Designing an antibody against a NifU C-terminal domain

The target is a NIF system FeS cluster assembly NifU C-terminal domain-containing protein, and the sequence shown may be one domain of it: MREKVESALAKVRPALQADGGDVELVEVSEGVVKLKLKGACAGCPMSAMTLRDGIERLLKEQIPEIKEVVSV
The starting binder is an antibody Fv, a heavy-chain variable domain (VH) and a light-chain variable domain (VL), each numbered sequentially along its chain: VH: EVQLVESGGGLVQPGGSLRLSCAASGFTLGFLPVHWVRQAPGKGLEWVGAIDVLFDMTNYADSVKGRFTISADTSKNTAYLQMNSLRAEDTAVYYCARAKPGDIYYALGYWGQGTLVTVSS VL: DIQMTQSPSSLSASVGDRVTITCRASQVIDDYLAWYQQKPGKAPKLLIYAADTLESGVPSRFSGSGSGTDFTLTISSLQPEDFATYYCQQSYSTLYTFGQGTKVEIK

In silico complex, binder last:
């Protein structure tokens, strides 16, 4: 599962990096994906939650076994 | 050079529709949202809505929900504001704006010049 | 929605005066507050973000202060080019809101 998640995240990283953000995959365990939002992606709590929700939707579309995405 | 250029403003009758464009150059539309902000003649600034182009996520002010739709075309690096069921109170200069890259406060550092929409019989 | 209330709505001042404009949020917004200057017929221009940080190229006579709910924009010595309308704006929510504006006029 980790390899599939990393591959899916790689599709959006260039766009995140162009806006001064990034995302790091911390852990994948039992359908839970832990991400670290970096730079502009780690803005205010409300904006970070919205970005996390966008990433979660992307990952679930490609990897149905994913239960949730959390930020650390 | 970063640039945002609005277009598509004009005169329209109440109940009509109009589509505005916000063409971006000098950067690629991404996850930092493109915002629409309007200003009625002699009045203050009013936030209309925004789109995160990367994830196609939108937010709208209550005054325009159900009537306005924000979208984007990544191949043209352009955001759109589709305005339907227009009312006289929608008469305003419409700006597009967004934060500068790396800004964690998401203040609106880039603005277009604005495009005038007049809703009148 | 987070309401932003500016005070005063307008003021008259002379070149060289110290000008203070206040902005109050209806809930805590930490330091997610920006100030904009707008001159007639022009787009708004970002002056201050993060409540107290000057945008690049903004003169040092402009300063911002406050956190939480109460914020202040100060112009230490008003110049002829500073006659404009000023807006505060919160970016704490994904639903942005602006204050009503404060028009600074020549006396």
């Amino acid at each position: 599962m980790r390899e599939k998640v990393e591959s899916a995240l790689a599709k959006v990283r260039p766009a995140l990096q162009a806006d001064g953000g990034d995302v790091e995959l911390v852990e994948v365990s039992e359908g839970v994906v832990k991400l670290k939002l970096k730079g502009a992606c780690a803005g205010c709590p409300m904006s970070a939650m919205t970005l996390r929700d966008g990433i979660e939707r992307l990952l679930k579309e490609q990897i149905p076994e994913i239960k949730e995405v959390v930020s650390v | 050079e970063v640039q945002l250029v609005e277009s598509g403003g004009g005169l329209v009758q109440p109940g009509g529709s109009l589509r505005l464009s916000c063409a971006a150059s000098g950067f690629t539309l991404g996850f930092l949202p493109v915002h629409w902000v309007r200003q009625a003649p002699g009045k203050g600034l009013e936030w209309v809505g925004a789109i995160d182009v990367l994830f196609d996520m939108t937010n709208y002010a209550d005054s325009v929900k159900g009537r306005f739709t924000i979208s984007a075309d990544t191949s043209k690096n352009t955001a759109y504001l589709q305005m339907n069921s227009l009312r006289a109170e929608d008469t305003a200069v419409y700006y597009c704006a967004r934060a500068k890259p790396g800004d964690i406060y998401y203040a609106l550092g880039y603005w277009g010049q604005g495009t005038l929409v007049t809703v009148s019989s | 929605d987070i309401q932003m209330t500016q005070s005063p709505s307008s003021l008259s001042a002379s070149v060289g005066d110290r000008v203070t404009i206040t902005c109050r949020a209806s809930q805590v917004i930490d330091d997610y507050l920006a100030w904009y200057q707008q001159k007639p017929g022009k787009a708004p221009k970002l002056l201050i973000y993060a409540a107290d940080t000057l945008e690049s190229g903004v003169p040092s006579r402009f300063s911002g202060s406050g956190s939480g709910t109460d914020f202040t924009l100060t112009i230490s010595s008003l110049q002829p080019e500073d006659f404009a309308t000023y807006y505060c704006q919160q970016s704490y929510s994904t639903l942005y809101t602006f204050g009503q504006g404060t028009k600074v006029e020549i006396k």
The structures and binding outcomes described here all came from a structure prediction model; none was measured.

The first variant carried one substitution, VL serine 91 to aspartate. Ser91, in the third VL loop, only grazed the target's Cys44. With this substitution, the affinity of the binder for the target was predicted to fall steeply. No binding pose was firm enough to show what Asp91 touched. A likely factor is the negative charge, placed where a small neutral side chain had been. The working design remained the starting one.

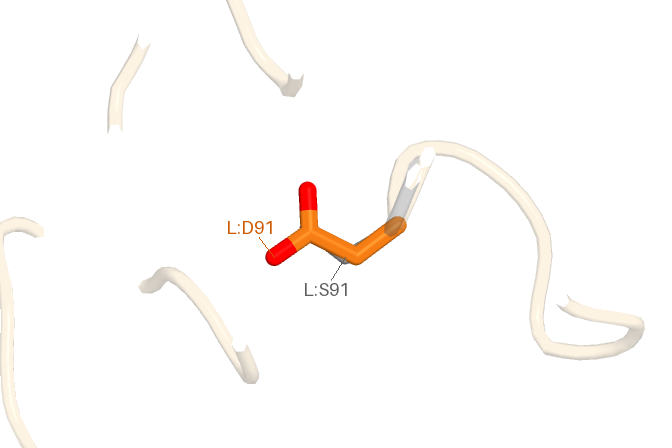
VL serine 91 to aspartate, with the old side chain in gray and the new one in orange, laid onto the earlier design's pose; no target residue, which would be blue, is close enough to be drawn. Here and below, any dashes link polar atoms that lie close in one sampled model; a bond that most other predictions lack is treated as absent in the text.

The next variant paired VH phenylalanine 31 to leucine with VL tyrosine 32 to phenylalanine. Phe31, in the first VH loop, lay against the target's Leu16, Asp19, Gly21, Ala40, Cys41 and Leu51, and its backbone hydrogen-bonded to Asp19. VL Tyr32 rested on Cys44. With both substitutions in place, the binder was predicted to bind the target much worse. The model settled on no reliable pose, so the new contacts are unknown. Leucine is smaller than phenylalanine and lacks its aromatic ring, which may have left the hydrophobic patch less well covered, but the two changes cannot be separated. The working design was unchanged.

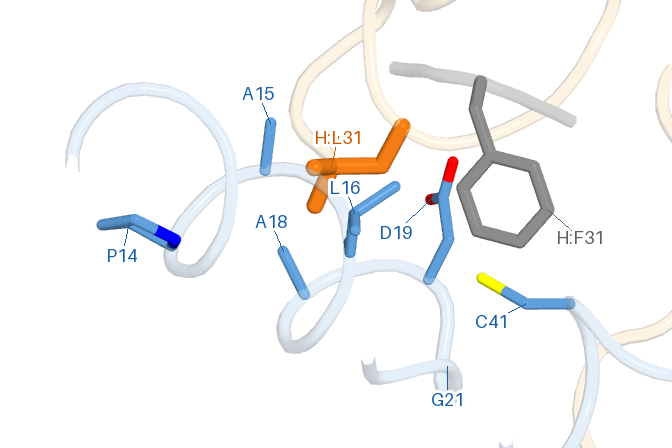
VH phenylalanine 31 to leucine, laid onto the earlier design's pose, near target residues including Leu16, Asp19 and Cys41.

Another variant combined VH leucine 32 to lysine with VH isoleucine 104 to leucine. Leu32 packed against the target's Asp19 and hydrogen-bonded to it through its backbone; Ile104, in the third VH loop, made only marginal contact with Gly39, Ala40, Gly43 and Cys44. The prediction for this pair listed its effect on binding as strongly unfavorable. Again there was no trustworthy pose, so no contacts explain the drop. The pair was not carried forward.

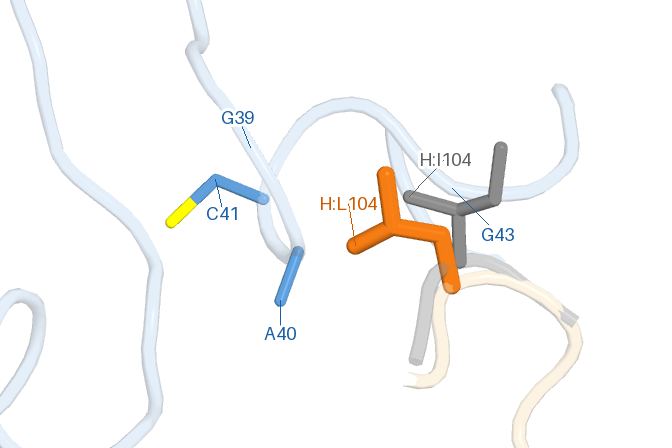
VH isoleucine 104 to leucine, laid onto the earlier design's pose, near the target's Gly39, Ala40, Cys41 and Gly43.

The same two substitutions were then tried with a third, VH aspartate 52 to glutamate. Asp52, in the second VH loop, had no steady contact with the target. With all three substitutions, the affinity of the binder for the target was predicted to rise. Lys32 kept both of Leu32's interactions with Asp19, and Leu104 now packed against Gly39, Ala40 and Gly43. Elsewhere, VH Gly30 gained a backbone hydrogen bond to Asp19, VH Phe55 reached Val12, and the side chain of VL Tyr32 hydrogen-bonded to the backbone of Gly43. Some contacts were lost, among them VH Phe31 with Gly21. Glu52 was the only difference from the previous variant, yet it touched nothing on the target, so the contacts do not explain the reversal. All three changes entered the working design.

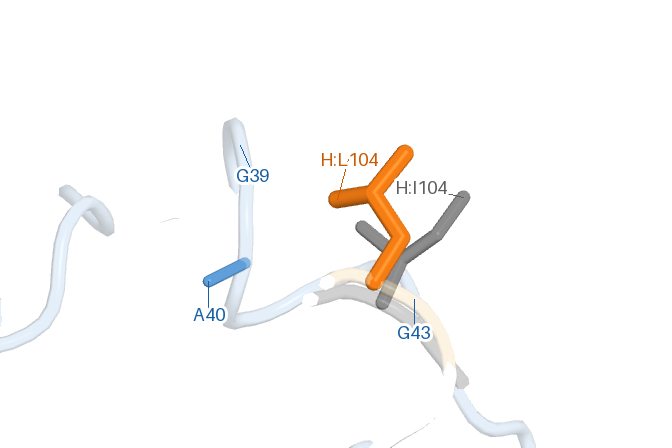
VH isoleucine 104 to leucine in the triple variant, beside the target's Gly39, Ala40 and Gly43.

On this new background, VL serine 91 to aspartate was tried again, now with VL threonine 94 to leucine. Ser91 still only brushed Cys44, and Thr94 made slight contact with the target's Met46 and Thr50. With both in place, the binder was predicted to bind the target better. Asp91 touched Cys44 as lightly as serine had, while Leu94 packed firmly on Met46. One hydrophobic side chain against another is a plausible source of the gain, though the pair was not split on this background. Both substitutions were kept.

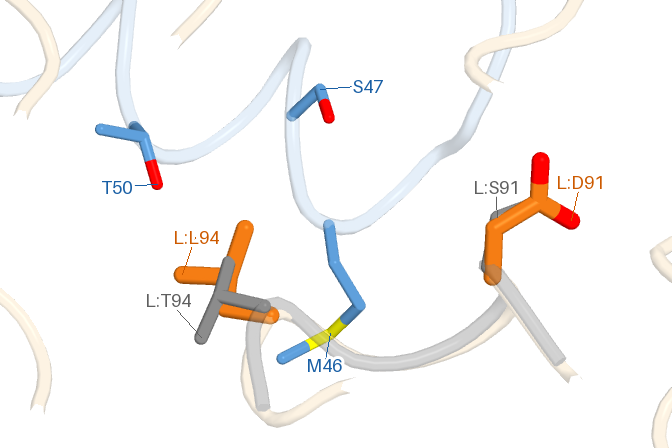
VL serine 91 to aspartate and threonine 94 to leucine, near the target's Met46, Ser47 and Thr50.

Three substitutions came next: VH aspartate 103 to phenylalanine, VH leucine 104 to tyrosine and VL tyrosine 92 to leucine. In the working design Asp103 skimmed Ala40, Leu104 packed on Gly39, and VL Tyr92 lightly touched Cys44 and Met46. The prediction for this trio listed its effect on binding as unfavorable. Phe103 took over the packing on Gly39, Tyr104 shifted to Gly43, and Leu92 touched the same residues as before. Two bulky aromatic rings side by side may have fitted this small-residue surface poorly. None of the three was retained.

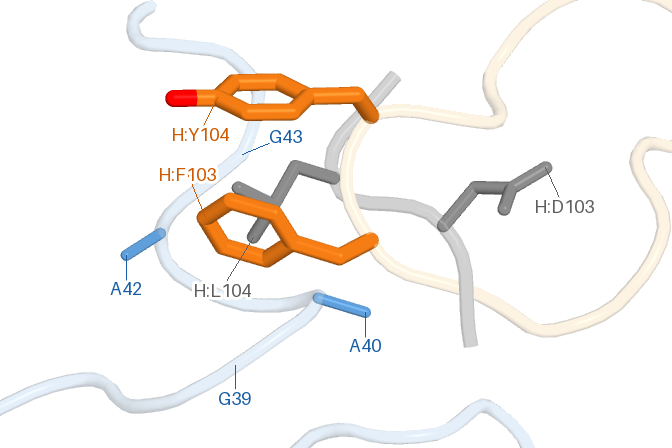
VH aspartate 103 to phenylalanine and leucine 104 to tyrosine, around the target's Gly39, Ala40, Ala42 and Gly43.

A single substitution followed, VH phenylalanine 55 to alanine. Phe55, in the second VH loop, packed against the target's Val12, Gly54 and Ile55, and its backbone hydrogen-bonded to Arg57. With this substitution, the affinity of the binder for the target was predicted to fall steeply. Ala55 kept the hydrogen bond and the contact with Gly54 but no longer reached Val12 or Ile55. Alanine is probably too small to fill the space. The working design kept its phenylalanine.

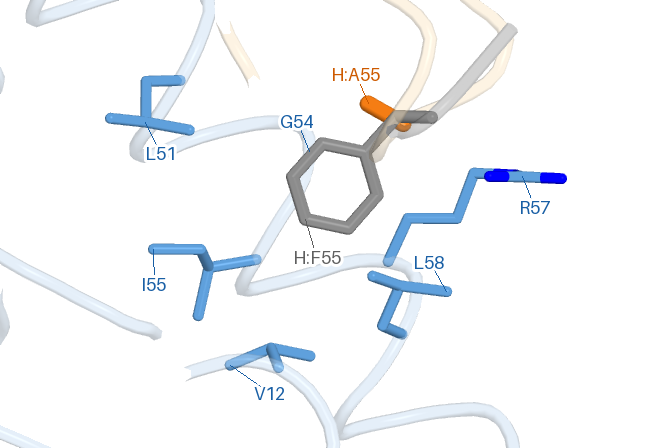
VH phenylalanine 55 to alanine, among target residues including Val12, Gly54, Ile55 and Arg57.

The same position was then changed less drastically, VH phenylalanine 55 to leucine, starting from the same contacts. With leucine in place, the binder was predicted to bind the target much worse. Leu55 packed on Leu51 and Gly54 and kept the backbone hydrogen bond, but it too lost Val12 and Ile55. Since leucine is also hydrophobic, the size or aromatic character of phenylalanine seems to matter here. Phe55 stayed.

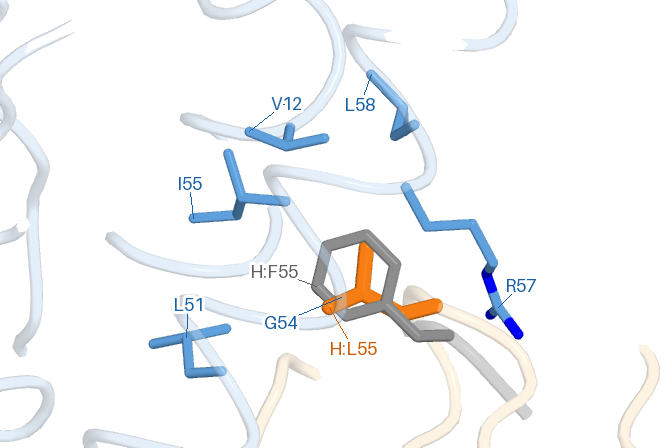
VH phenylalanine 55 to leucine, among target residues including Val12, Leu51, Gly54 and Ile55.

The next variant joined VH arginine 98 to lysine with VH leucine 104 to phenylalanine. Arg98 formed a salt bridge with the target's Asp19, and Leu104 packed on Gly39. The prediction for this pair listed its effect on binding as unfavorable. Lys98 preserved the salt bridge, whereas Phe104 had no steady contact with the target, and VH Gly30 lost its hydrogen bond to Asp19. The lost packing at position 104 is a reasonable suspect, since the charge pairing survived. Neither change was adopted.

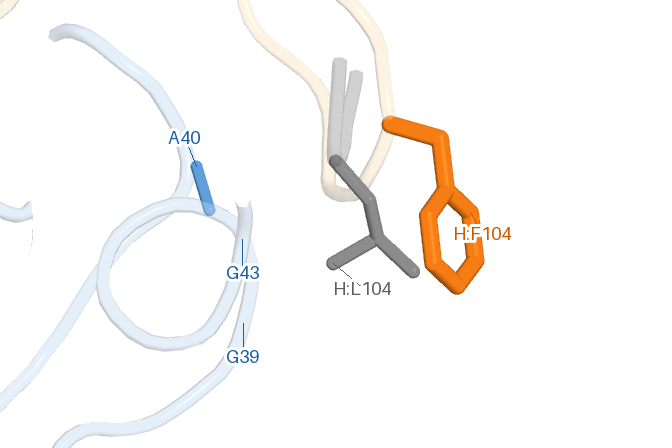
VH leucine 104 to phenylalanine, near the target's Gly39, Ala40 and Gly43.

Lysine 98 appeared again in a triple variant: VH leucine 54 to glycine, VH arginine 98 to lysine and VL serine 93 to asparagine. Leu54 packed on the target's Val12 and Ala15, Arg98 held its salt bridge with Asp19, and VL Ser93 only grazed Met46. With these three substitutions, the affinity of the binder for the target was predicted to fall steeply. No dependable pose emerged. Glycine has no side chain to cover Val12 and Ala15, which may have contributed, but the variant does not isolate it. The working design stood.

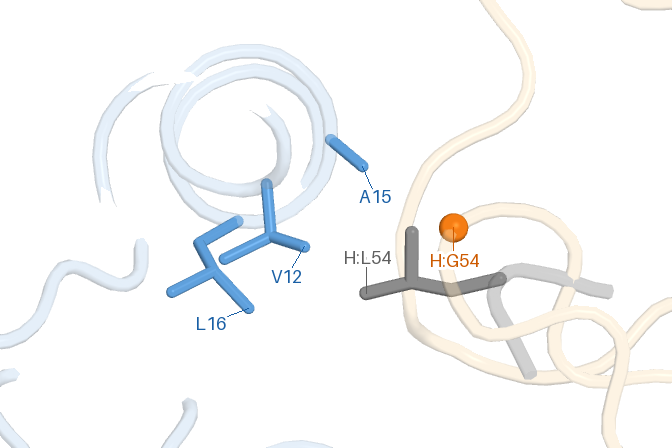
VH leucine 54 to glycine, near the target's Val12, Ala15 and Leu16.

Position 104 was revisited with VH leucine 104 to isoleucine, alongside VL aspartate 91 to threonine and VL tyrosine 92 to phenylalanine. Leu104 packed on Gly39, while the two VL residues made only light contact, Asp91 with Cys44 and Tyr92 with Cys44 and Met46. With all three in place, the binder was predicted to bind the target worse. The VL contacts were unchanged, but Ile104 merely skimmed Gly39, Ala40, Gly43 and Cys44. Leucine and isoleucine are similarly hydrophobic, so side-chain shape may be what counted. The changes were dropped.

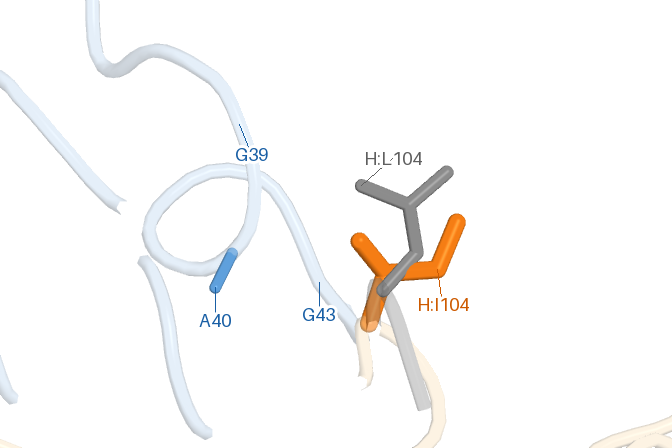
VH leucine 104 to isoleucine, near the target's Gly39, Ala40 and Gly43.

The following variant combined VH phenylalanine 31 to methionine with VH aspartate 103 to valine. Phe31 covered the target's Leu16, Asp19, Ala40, Cys41 and Leu51 and hydrogen-bonded to Asp19 through its backbone; Asp103 just brushed Ala40. The prediction for this pair listed its effect on binding as strongly unfavorable. The model offered no pose worth interpreting. Methionine is hydrophobic but not aromatic, which may have weakened the cover over the patch, though valine 103 could equally be involved. Both original residues stayed.

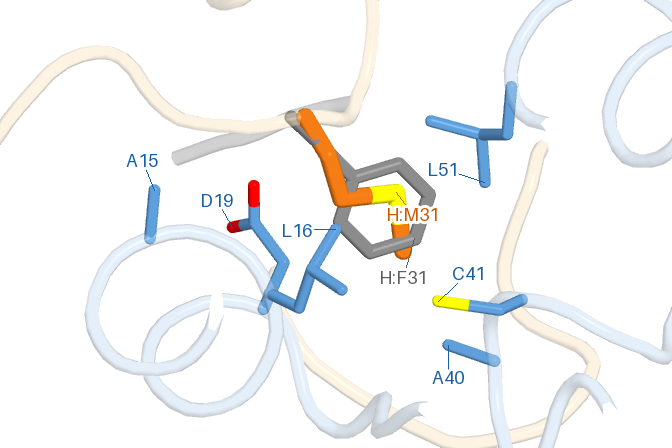
VH phenylalanine 31 to methionine, near target residues including Leu16, Asp19, Cys41 and Leu51.

VH aspartate 103 to asparagine was next paired with VH leucine 104 to phenylalanine. As before, Asp103 brushed Ala40 and Leu104 packed on Gly39. With both substitutions, the affinity of the binder for the target was predicted to fall. Asn103 and Phe104 made the same contacts as the residues they replaced, so the contacts do not account for the loss. The pair was set aside.

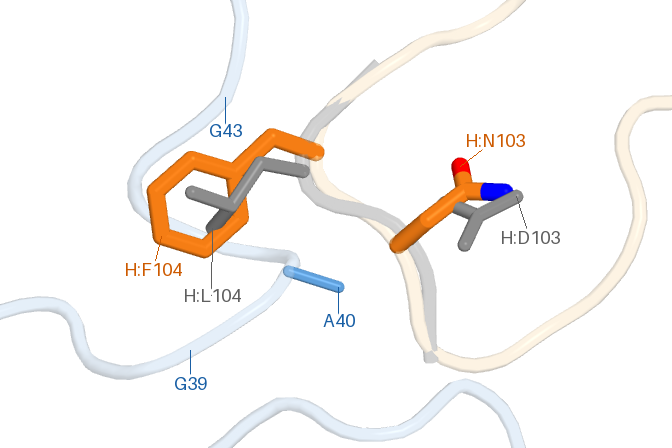
VH aspartate 103 to asparagine and leucine 104 to phenylalanine, near the target's Gly39, Ala40 and Gly43.

Two neighbors in the third VH loop then changed together, VH proline 101 to aspartate and VH glycine 102 to methionine. Pro101 packed on the target's Asp19, and Gly102 had shared a backbone-to-backbone hydrogen bond with the same residue. With both in place, the binder was predicted to bind the target much worse. There was no confident placement to examine. An aspartate facing Asp19 would set two negative charges close together, a likely penalty, though methionine's added bulk may also have hurt. The working design was left alone.

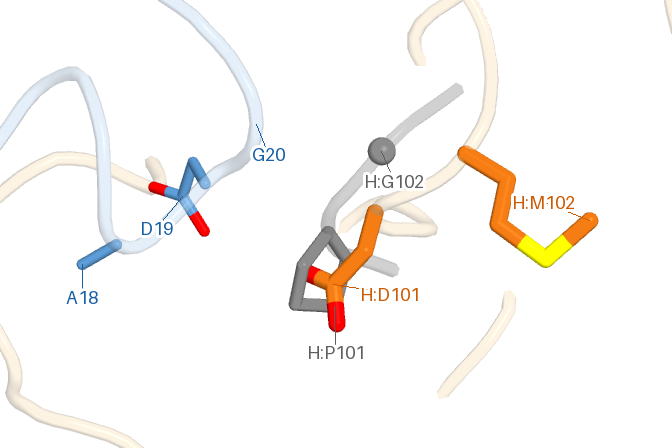
VH proline 101 to aspartate and glycine 102 to methionine, laid onto the earlier design's pose, near the target's Ala18, Asp19 and Gly20.

VH phenylalanine 31 to isoleucine was tried with VL tyrosine 92 to phenylalanine. Phe31 still covered the patch from Leu16 to Leu51 and bonded to Asp19, and Tyr92 still lightly touched Cys44 and Met46. The prediction for this pair listed its effect on binding as unfavorable. Both new residues kept the old contacts, but VH Gly30 lost its hydrogen bond to Asp19 and VL Tyr32 its packing on Pro45. Those losses may explain the result, but they cannot be assigned to either substitution. Neither was carried forward.

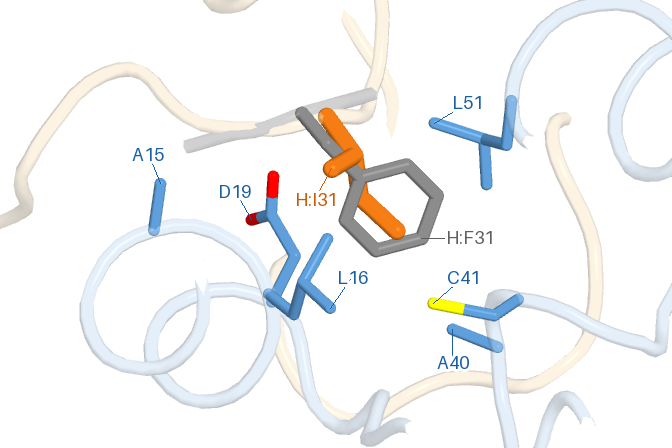
VH phenylalanine 31 to isoleucine, near target residues including Leu16, Asp19, Ala40 and Leu51.

Another pair was VH glycine 30 to histidine and VH aspartate 103 to tyrosine. Gly30 hydrogen-bonded to Asp19 through its backbone, and Asp103 lightly touched Ala40. With these substitutions, the affinity of the binder for the target was predicted to fall steeply. No usable pose resulted. Histidine adds a sizeable side chain where glycine had none, which could have disturbed the close approach to Asp19, but tyrosine 103 may share the blame. Both were rejected.

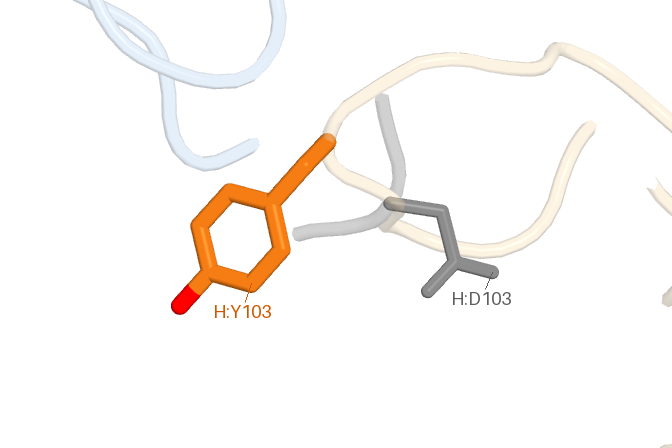
VH aspartate 103 to tyrosine, laid onto the earlier design's pose, with no target residue close enough to be drawn.

VH tyrosine 105 to histidine was then tested alone. Tyr105, in the third VH loop, had no steady contact with the target. With histidine in place, the binder was predicted to bind the target better. His105 made no steady contact either, and VH Pro101 lost its packing on Asp19, so the contacts offer no explanation for the gain. The substitution joined the working design.

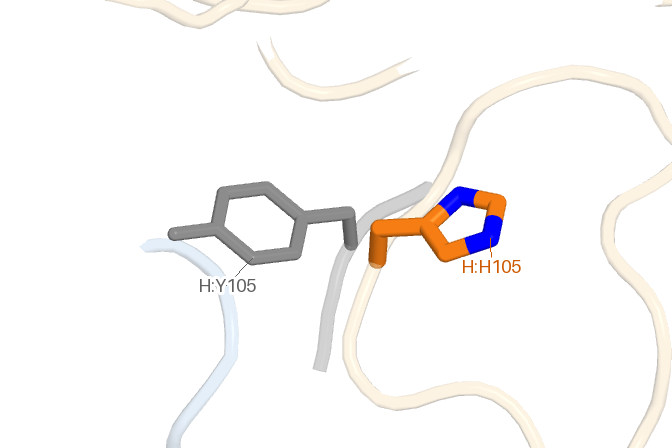
VH tyrosine 105 to histidine, with no target residue close enough to be drawn.

That made it the best design overall, with a large predicted improvement over the start and a predicted interface of moderate confidence. It differs from the start by Lys32, Glu52, Leu104 and His105 in VH and by Asp91 and Leu94 in VL: VH: EVQLVESGGGLVQPGGSLRLSCAASGFTLGFKPVHWVRQAPGKGLEWVGAIEVLFDMTNYADSVKGRFTISADTSKNTAYLQMNSLRAEDTAVYYCARAKPGDLHYALGYWGQGTLVTVSS VL: DIQMTQSPSSLSASVGDRVTITCRASQVIDDYLAWYQQKPGKAPKLLIYAADTLESGVPSRFSGSGSGTDFTLTISSLQPEDFATYYCQQDYSLLYTFGQGTKVEIK

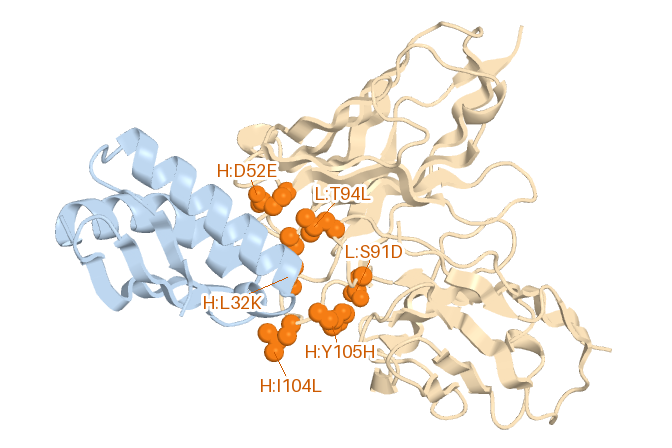
The whole final complex, with the target in pale blue, the binder in pale orange and the side chains that differ from the start as orange spheres.

What the predictions favor for this target is, first, hydrophobic cover over its helices. VH Phe55, against Val12, Leu51, Gly54 and Ile55, has the clearest support: alanine and leucine each failed there as single changes, so a large aromatic side chain is the safer choice. VH Phe31 covers Leu16, Ala40, Cys41 and Leu51; leucine, methionine and isoleucine all lost there, though always in company. VH Leu54 belongs against Val12, Ala15 and Leu16, and VL Leu94 suits Met46.

Second, the target's Asp19 calls for a positive charge and close backbone approach. VH Arg98 supplies the salt bridge, and lysine could keep it, but both variants with lysine also changed other residues and lost. VH Gly30, Phe31 and Lys32 add backbone hydrogen bonds. Added negative charge or bulk nearby, as at VH 101, 102 or 30, looks risky, though each was tested only in combination.

Third, the small residues Gly39 and Ala40 favor VH Leu104. Phenylalanine, tyrosine and isoleucine all lost there, again alongside other changes. Replacing VH Asp103 also lost every time, never alone.

Finally, context matters. VL Asp91 failed alone in the starting design but was accepted later beside Leu94, and VH Lys32 with Leu104 succeeded only once Glu52 was added. The benefits of Glu52 and His105, which do not touch the target, remain unexplained, so they are better treated as observations about this design than as general rules.